The target was L-malyl-CoA/beta-methylmalyl-CoA lyase (citE1) from Haloarcula marismortui.

Target sequence: MTRLCRTFQTAPAAIPNDNSAKFLVSGLTSKGFQAPDWLVPDIEDGTAPSMKDEAVDNIIEHIPDHADDFAGDILPRVEWAYDDANARERGIEQVTRLAEAVGEELDGFVFPKVGRLDDVRDAAGVIADAERDAGLPEGTLEMAIILETAPGRSDLREICQYATDSRLSGLVFGPVDYTAELGGRTLDGERPRWDGLLEALSNETSAADIVAIGGPFDQLFHERAGVTYYNAEGYADQVAYEATIGIDGSWSLHPKQTEQANRIHMPTVEEMERDLHKIESFNEAKREGTGAVVVDGQMVDEATYKNFANTVKTVRAIDETHPAQTEAYYDDDLLARARDVELIFG

Starting nanobody, numbered sequentially along the chain: QVQLVESGGGMVQPGGSLRLSCAASGFTFSSYEMSWVRRAPGKGPEWVSTISSSGGSTSYADSVKGRFTISRDNAKNTLYLQMNSLKPEDTALYYCARGFEFYYKGTVRYAMDVWGQGTQVTVSS

Predicted starting complex, target first:
């Protein structure tokens, strides 16, 4: 079973601006298809070193004002690094402060730069201690990690196996830090694809029934003669590729990217009509005592039915969280069929 | 659907004036910074001017400062460019563009994501 996370949107929790919480609040208040499934208030790389305390303060100040109206999940990215005791100490303080002040409004935390499994267990322990100290029930706060170190990659299978009975619910790829740790280079005009890592990530997270999220797309703009314009095509290509190989969600750096990724991860109207028709035809045949039926030249039986059911399950998950999105994307009749159809096999 | 439609271009003598308009639809106009961009014959695009979402902050390319004035009417979803003291080098196709702010590599950046078909301005004697 895959948890809903079409979009993992990081937003700096503080910027050097009179309104330092500007992008945090923008993320919390985004509407329609700009509303992410996961909002990640970013204390870590998205916030300058001198502003980390202000970032925590902004989260504490603004989350309570917006959490009830925010449909998705809120998981701040705290400081952490498997090989940096000072970063770990600051991350522990950040989790502790946030759990105490706003732990009832948060859904979890994101830990960057994790190492081997023991480091992941340490991070989970930080959350557990913070829950206890804040008086929160055990397991209230989830954990996601960013897979962006050589030791983390080496333990990928073990980390995913650990997730099956722990608070770890998602793994996110961090290509920039990963490339740097391996000593790799980004040459002009070429970016590493990391296809082998993404395939492994999709496989191991699927085996553990947790979320896999792709890395950020940082070729945000085209510049020509003093004009800067948004690179929509580049982001769309990356998100489509991630969806093709079974990555569950995409990293977004801005509500504009979130809108693109949310839409690309929606089943299309054509896919929905096709799959609903096959489900409905099979259900009718089953009621008449037939175990299989040919629909549009394809045999529909229990094995193939489950493929069509996945489309409906995906739409239902989005509809439960963001009914405004499904109601805008699908016509009323099609959506009602998706909501109502019985899923005999799942 | 997001749409920007420019108008008000035409032929004018050097020293003359023109006022361009851009009608916006399909989005919340008052939430976006807006820009004018121009493309002279045989040249690439050139940024002309930008105005904040509220209209309280404006900026201009050096080549047009003091001669051009950008403005907006959020109640009418319309962007304007008043062009005075026109010169032959102002001859270009003028585009209205929508932008957004983004925080990237330690700074707030502005980028454009939608623009119209343009309106032709020709300054010749």
């Amino acid at each position: 079973m895959t948890r809903l996370c079409r979009t993992f949107q990081t937003a700096p929790a503080a910027i050097p601006n009179d309104n330092s919480a500007k992008f945090l609040v923008s993320g919390l208040t985004s509407k329609g298809f700009q509303a992410p499934d996961w909002l990640v208030p970013d204390i870590e790389d998205g916030t300058a070193p001198s502003m980390k305390d202000e970032a925590v303060d902004n989260i504490i100040e603004h989350i309570p004002d917006h959490a009830d109206d925010f449909a998705g999940d809120i998981l701040p990215r705290v400081e952490w690094a498997y090989d940096d005791a000072n970063a770990r100490e600051r991350g522990i303080e950040q989790v502790t402060r946030l759990a105490e002040a706003v732990g009832e409004e948060l859904d979890g935390f994101v830990f960057p730069k994790v190492g081997r499994l023991d480091d992941v267990r340490d991070a989970a322990g930080v959350i557990a201690d913070a829950e206890r100290d804040a008086g929160l029930p055990e397991g209230t706060l989830e954990m996601a990690i960013i897979l962006e170190t050589a030791p983390g990659r080496s333990d990928l299978r073990e980390i995913c196996q650990y997730a099956t009975d722990s608070r770890l619910s998602g793994l996110v790829f961090g290509p920039v830090d990963y490339t740097a740790e391996l000593g790799g280079r980004t040459l002009d005009g070429e970016r590493p694809r990391w296809d082998g890592l993404l395939e492994a990530l999709s496989n191991e997270t699927s085996a553990a029934d947790i979320v896999a999220i792709g890395g950020p797309f940082d070729q945000l703009f085209h510049e020509r003669a003093g004009v800067t314009y948004y690179n929509a095509e580049g982001y769309a290509d990356q998100v489509a590729y991630e969806a093709t190989i079974g990555i569950d969600g995409s990293w977004s750096l801005h509500p504009k990217q979130t809108e693109q990724a949310n839409r690309i991860h929606m089943p299309t109207v054509e896919e929905m009509e096709r799959d609903l028709h096959k489900i409905e035809s099979f259900n009718e045949a089953k009621r008449e005592g037939t175990g299989a039926v040919v629909v549009d030249g394809q045999m529909v039986d229990e094995a193939t039915y489950k493929n069509f059911a996945n489309t409906v399950k995906t739409v239902r998950a989005i509809d439960e969280t963001h009914p405004a999105q499904t109601e805008a994307y699908y016509d009323d009749d099609l959506l009602a069929r998706a909501r109502d159809v019985e899923l005999i096999f799942g | 659907q997001v749409q920007l439609v420019e108008s008000g271009g035409g032929m004018v003598q050097p020293g003359g004036s023109l006022r361009l308009s851009c009608a916006a639809s399909g989005f919340t106009f008052s939430s976006y910074e807006m820009s004018w961009v121009r493309r002279a014959p045989g040249k690439g695009p050139e940024w002309v001017s930008t105005i904040s979402s509220s209209g309280g902050s404006t900026s201009y390319a050096d080549s047009v400062k003091g001669r051009f004035t950008i403005s907006r009417d959020n109640a009418k979803n319309t962007l304007y460019l008043q062009m005075n003291s026109l010169k032959p080098e102002d001859t270009a196709l003028y585009y209205c563009a929508r932008g957004f702010e983004f925080y990237y590599k330690g700074t707030v950046r502005y980028a454009m994501d939608v623009w119209g078909q343009g309106t032709q301005v020709t300054v010749s004697s």

All structures and binding outcomes below were predicted by computation, and none was measured.

The predicted change in binding for p.Tyr32Gln, p.Glu101Met, p.Phe102Leu and p.Asp113Tyr was a decrease from the starting design. In the binder's CDR3, positions 101 and 113 lost their salt bridges to target Lys22 and Lys256, respectively. Phe102 had rested against target Leu220, Phe221, Leu253 and His254, whereas leucine made only glancing contacts. Position 32 in CDR1 lost a faint contact, and the nanobody shifted. No single mutation could be blamed, and none was kept.

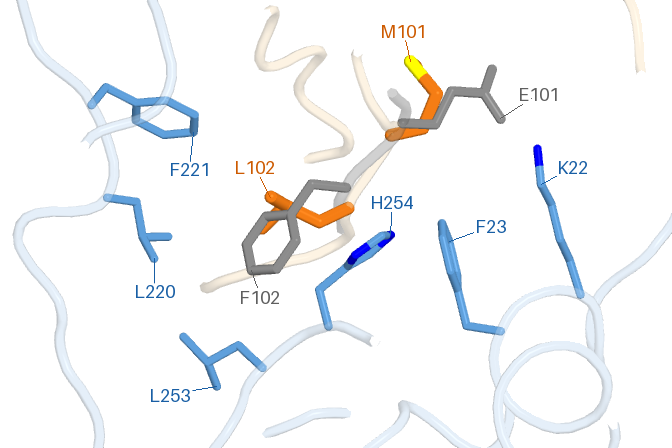
Binder mutations p.Phe102Leu and p.Glu101Met (old side chains gray, new orange) near target Lys22, Leu220, Phe221 and His254 (blue). Throughout, dashed lines are the polar contacts of just the one model drawn; some don't hold up in repeat predictions, and the text doesn't count them.

Predicted affinity for the p.Glu101Leu, p.Tyr103Met and p.Ala111Asn variant went down sharply. The mutations removed the charge that paired with target Lys22, the ring that lay against target Pro12, Ile15, Pro16 and Phe23, and the methyl beside target Phe221 and Tyr229. This nanobody could not be placed reliably, so its new contacts were unknown. The starting design remained the best design so far.

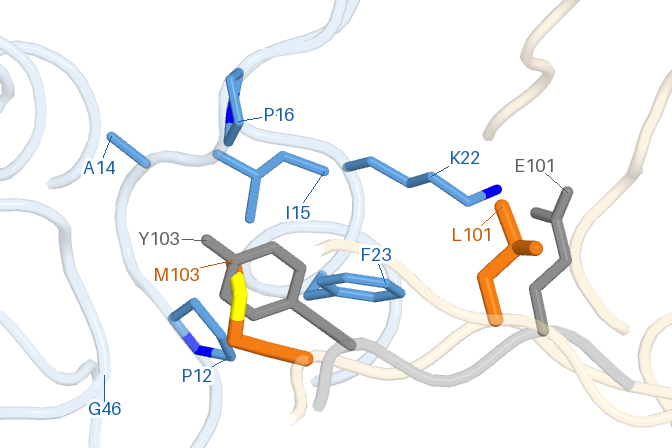
Mutations p.Tyr103Met and p.Glu101Leu with target Pro12, Ile15, Pro16, Lys22 and Phe23.

As a result of p.Phe102Thr, p.Lys105Arg, p.Val108Leu and p.Ala111Gly, modelled affinity increased. Lys105 had lacked a steady partner, but arginine formed salt bridges with target Asp45 and Asp177. Thr102 still met target Leu220 and His254, and Leu108 preserved the contact with target Phe23. Positions 102 and 111 both drew back from target Phe221, which binder Phe100 now reached. Either the charge pairing or the extra room may have helped, and all four mutations were carried forward.

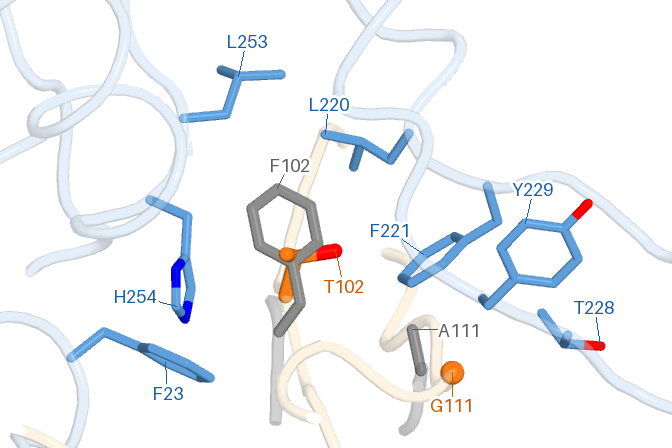
Mutations p.Phe102Thr and p.Ala111Gly with target Leu220, Phe221, Thr228 and His254.

For p.Glu101Lys with p.Arg105His, the computed change in binding was a decrease from the best design so far. Lys101 kept the backbone hydrogen bond to target His254, but its reversed charge could not pair with target Lys22. His105, shorter than arginine and mostly neutral, only grazed target Asp45. Losing salt bridges at both positions was a plausible cause, and the pair was dropped.

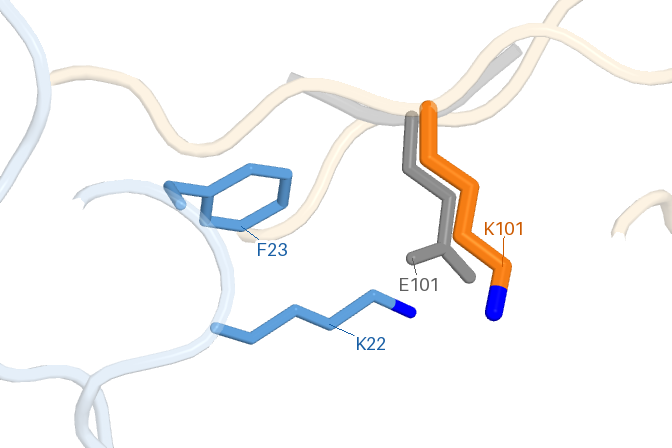
Mutation p.Glu101Lys beside target Lys22 and Phe23.

Expected affinity for the p.Tyr103Leu and p.Asp113Phe variant fell steeply, and it was discarded. No dependable binding arrangement emerged. In the best design so far, Asp113 only brushed target Tyr230 and Lys256, while Tyr103 covered target Pro12, Ile15, Pro16 and Phe23. Aromatic rings stack well on prolines, so the missing tyrosine seemed the likelier cause, although it was not tested alone.

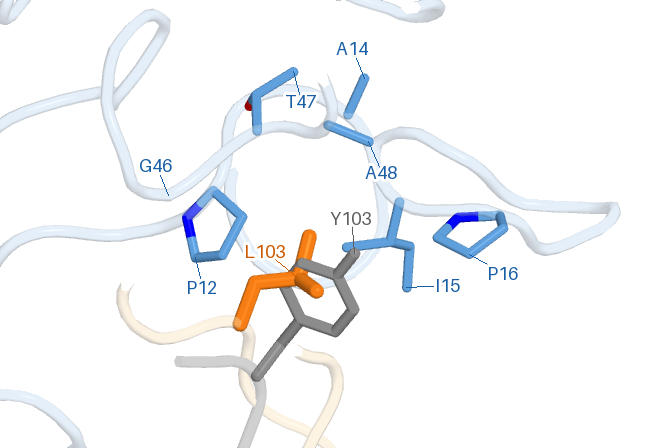
Mutation p.Tyr103Leu with target Pro12, Ile15, Pro16 and Gly46.

With p.Thr102Tyr and p.Arg105Ser, predicted affinity decreased. Tyr102 added target Phe221 to the contacts threonine had made, but the short, neutral Ser105 found no lasting partner where arginine had bridged to target Asp45 and Asp177. The added aromatic contact apparently did not make up for that loss. Neither mutation was retained.

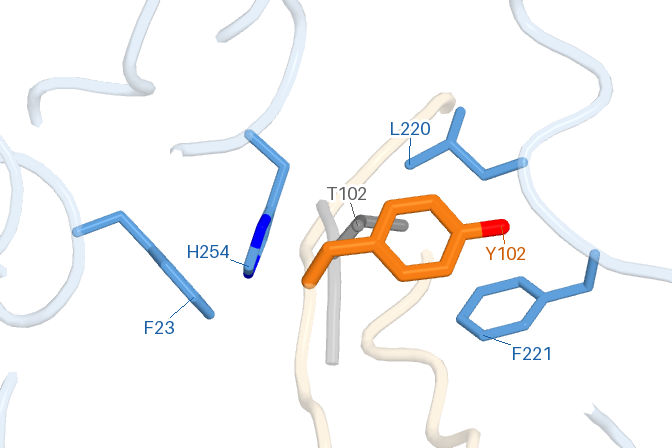
Mutation p.Thr102Tyr among target Phe23, Leu220, Phe221 and His254.

The modelled effect of p.Thr102Val and p.Leu108Ile on binding was an increase. Valine has threonine's shape with a methyl in place of the hydroxyl, and it reached target Leu253 as well as Leu220 and His254, probably suiting this largely nonpolar patch. Binder Tyr103 also gained target Gly46. Ile108, however, lost hold of target Phe23, as binder Trp115 did of target Tyr229. This became the best design so far.

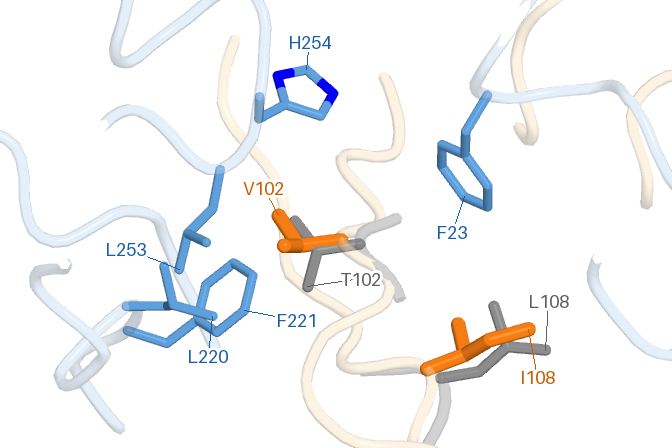
Mutations p.Thr102Val and p.Leu108Ile with target Phe23, Leu220, Leu253 and His254.

Predicted affinity for the p.Val102Gln, p.Tyr104Asn and p.Gly111Leu variant dropped greatly. Gln102 and Asn104 both hydrogen-bonded to target Asp218, but between them gave up packing against target Pro216, Leu253 and His254. Leu111 put bulk against target Phe221 and Thr228. The nanobody moved, bringing its Ser31 to target Asn19 and Lys22 while its Phe100 left target Phe221 and Tyr230. The new polar contacts seemed a poor trade for nonpolar packing, and the design was set aside.

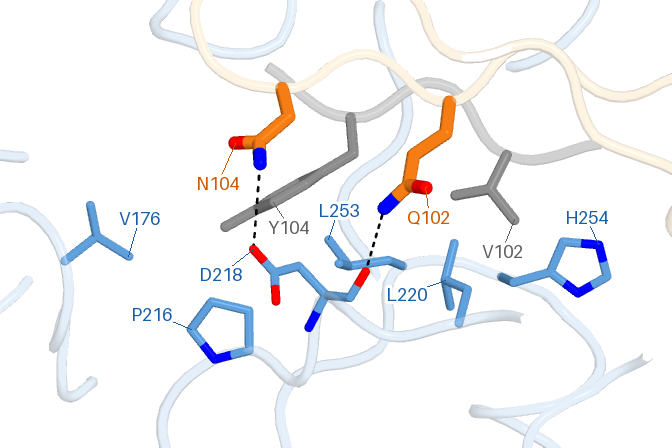
Mutations p.Val102Gln and p.Tyr104Asn with target Pro216, Asp218, Leu220 and Leu253.

Following p.Glu101Thr, p.Tyr104Trp and p.Ile108Leu, computed affinity increased slightly. Trp104 lay against target Pro216, Asp218 and Leu253, as tyrosine had, and added a hydrogen bond to Asp218. Leu108 regained target Phe23, binder Trp115 returned to target Tyr229, and binder Tyr110 made a backbone hydrogen bond to target Thr228. Thr101 gave up the salt bridge to target Lys22, which thus appeared dispensable here. All three mutations were carried forward.

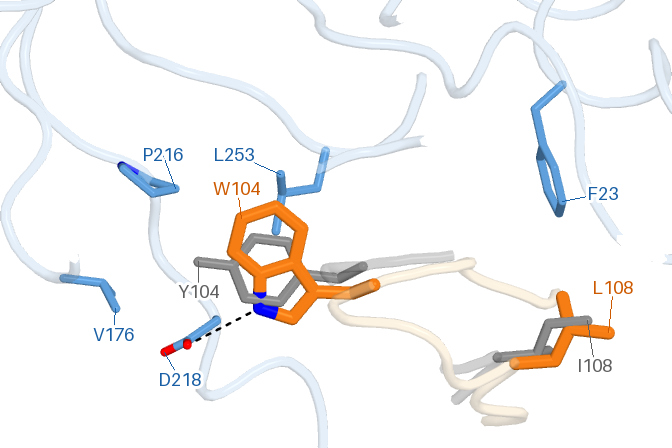
Mutations p.Tyr104Trp and p.Ile108Leu with target Phe23, Pro216, Asp218 and Leu253.

The predicted change in binding for p.Trp104Tyr alone was essentially none. Tyrosine covered the same target residues without the hydrogen bond to Asp218, and binder Trp115 slipped off target Tyr229. This suggested that either ring served and that the hydrogen bond added little. The best design so far kept Trp104.

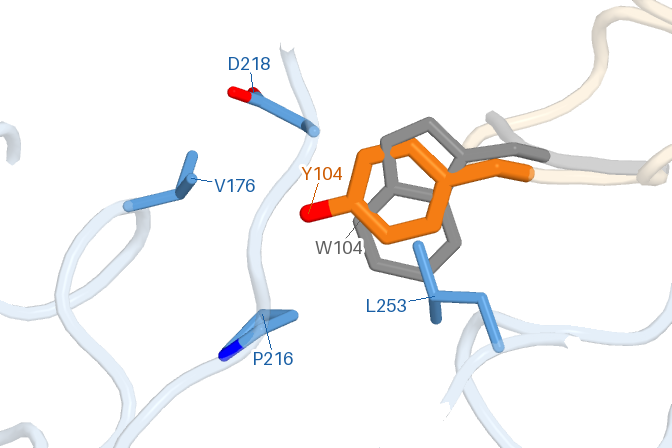
Mutation p.Trp104Tyr with target Val176, Pro216, Asp218 and Leu253.

Modelled affinity for the p.Trp104Tyr, p.Leu108Tyr and p.Met112Leu variant stayed about the same. Tyr104 lost target Pro216 and the hydrogen bond to Asp218. Tyr108 traded target Phe23 for Ile15 and a hydrogen bond to the Pro16 backbone. Leu112 lost target Val227 but kept the main-chain hydrogen bonds with target Thr228 and Tyr230, which need no particular side chain. The mutations were not adopted.

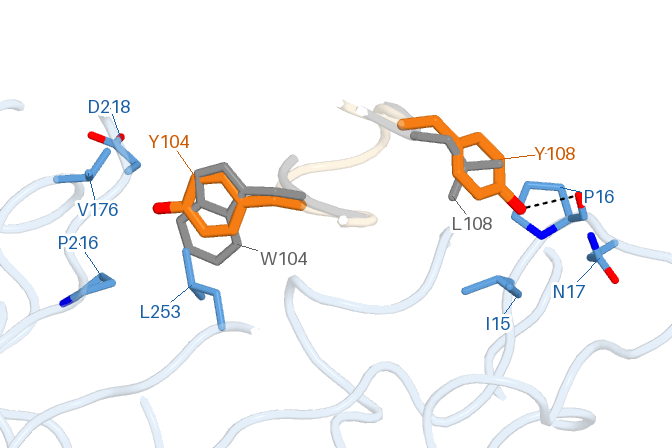
Mutations p.Trp104Tyr and p.Leu108Tyr with target Ile15, Pro16, Asp218 and Leu253.

After p.Gln82Leu and p.Trp104Tyr, expected affinity held roughly level. Binder position 82, in the framework, had no stable contact with the target as either residue. Tyr104 stayed against target Asp218 and Leu253, and the loss of its hydrogen bond and of target Pro216 again seemed to cost little. The best design so far was unchanged.

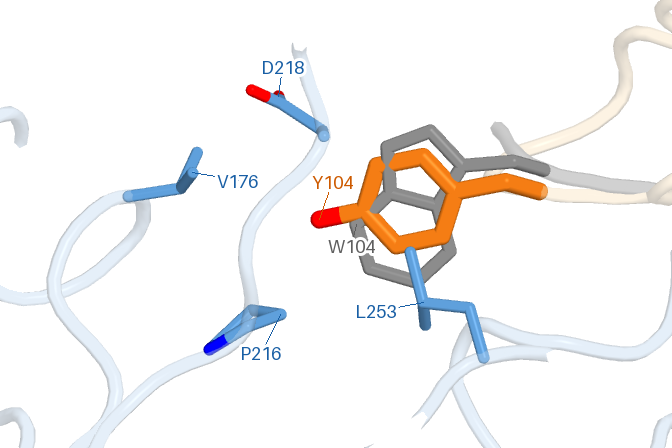
Mutation p.Trp104Tyr near target Pro216, Asp218 and Leu253.

The computed change in binding for p.Trp104Tyr, p.Leu108Tyr and p.Gly111Ala was a large decrease. Tyr104 met target Asp218, Leu220 and Leu253, and Tyr108 met target Ile15, Pro16 and Phe23. Both tyrosines had been tolerated alongside p.Met112Leu, so suspicion fell on Ala111. Where glycine had made only light contact, alanine pressed against target Phe221, Thr228 and Tyr230. Binder Phe100 lost target Phe221, and binder Tyr110 lost its hydrogen bond, suggesting that one methyl disturbed the loop's fit. The design was not kept.

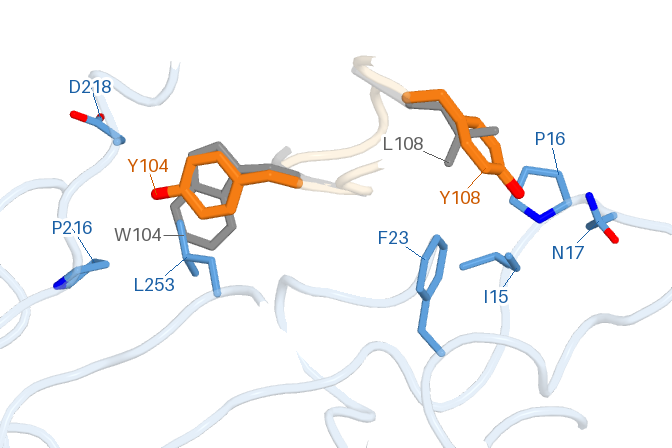
Mutations p.Trp104Tyr and p.Leu108Tyr near target Ile15, Phe23, Asp218 and Leu253.

Predicted affinity for the p.Arg105Tyr and p.Leu108Thr variant stayed much the same. In the best design so far, Arg105 no longer showed its salt bridges and merely skimmed target Val176, which may explain why it could be replaced. Tyr105 settled against target Asp45, perhaps offsetting the contact with target Phe23 that Thr108 lost. Neither mutation was taken up.

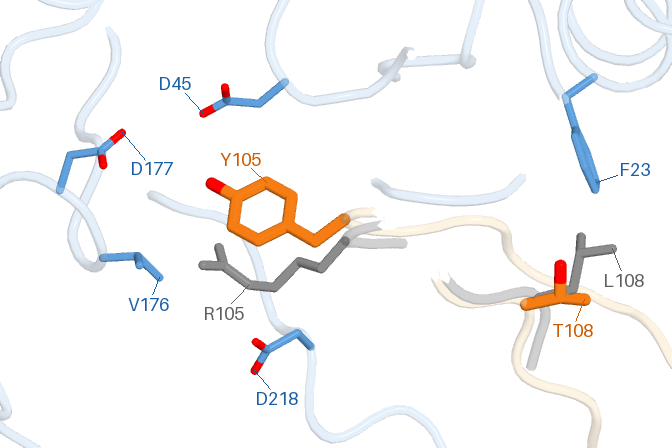
Mutations p.Arg105Tyr and p.Leu108Thr with target Phe23, Asp45, Val176 and Asp177.

The best design overall carried p.Glu101Thr, p.Phe102Val, p.Tyr104Trp, p.Lys105Arg, p.Val108Leu and p.Ala111Gly, all in CDR3. It was predicted to bind far better than the starting design, with moderate confidence in the modelled interface.

Final sequence: QVQLVESGGGMVQPGGSLRLSCAASGFTFSSYEMSWVRRAPGKGPEWVSTISSSGGSTSYADSVKGRFTISRDNAKNTLYLQMNSLKPEDTALYYCARGFTVYWRGTLRYGMDVWGQGTQVTVSS

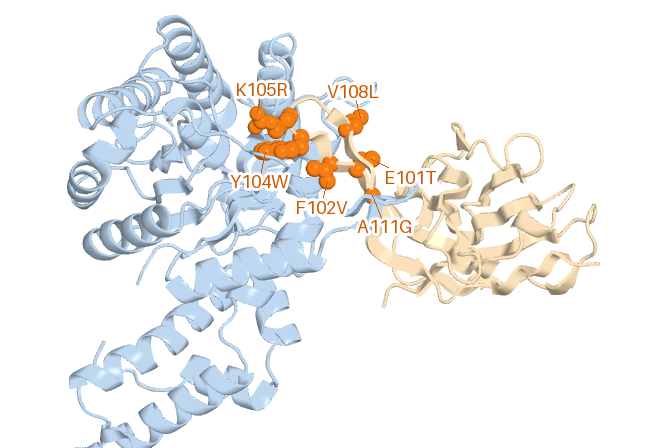
The whole final complex, with the target pale blue, the binder pale orange and the side chains that differ from the start as orange spheres.

Against this target, the predictions favored a largely nonpolar CDR3 interface carried by aromatic rings. Binder Phe100 lay on target Phe221, Tyr230, His254 and Lys256, binder Tyr103 on target Pro12, Ile15, Pro16 and Phe23, and tryptophan or tyrosine at 104 on target Pro216, Asp218 and Leu253. The backbone of binder residue 112 paired with target Thr228 and Tyr230, and binder Asp113 formed a salt bridge with target Lys256.

Judging mostly from combined mutations, the predictions also favored a small branched residue at binder position 102, preferably valine, and glycine at 111. Position 108 tolerated several side chains, 101 accepted glutamate or threonine, and 105 accepted arginine or tyrosine. The changes to avoid were those that accompanied the largest predicted losses: removing the ring at 103, putting polar amides at 102 and 104, and adding a side chain at 111.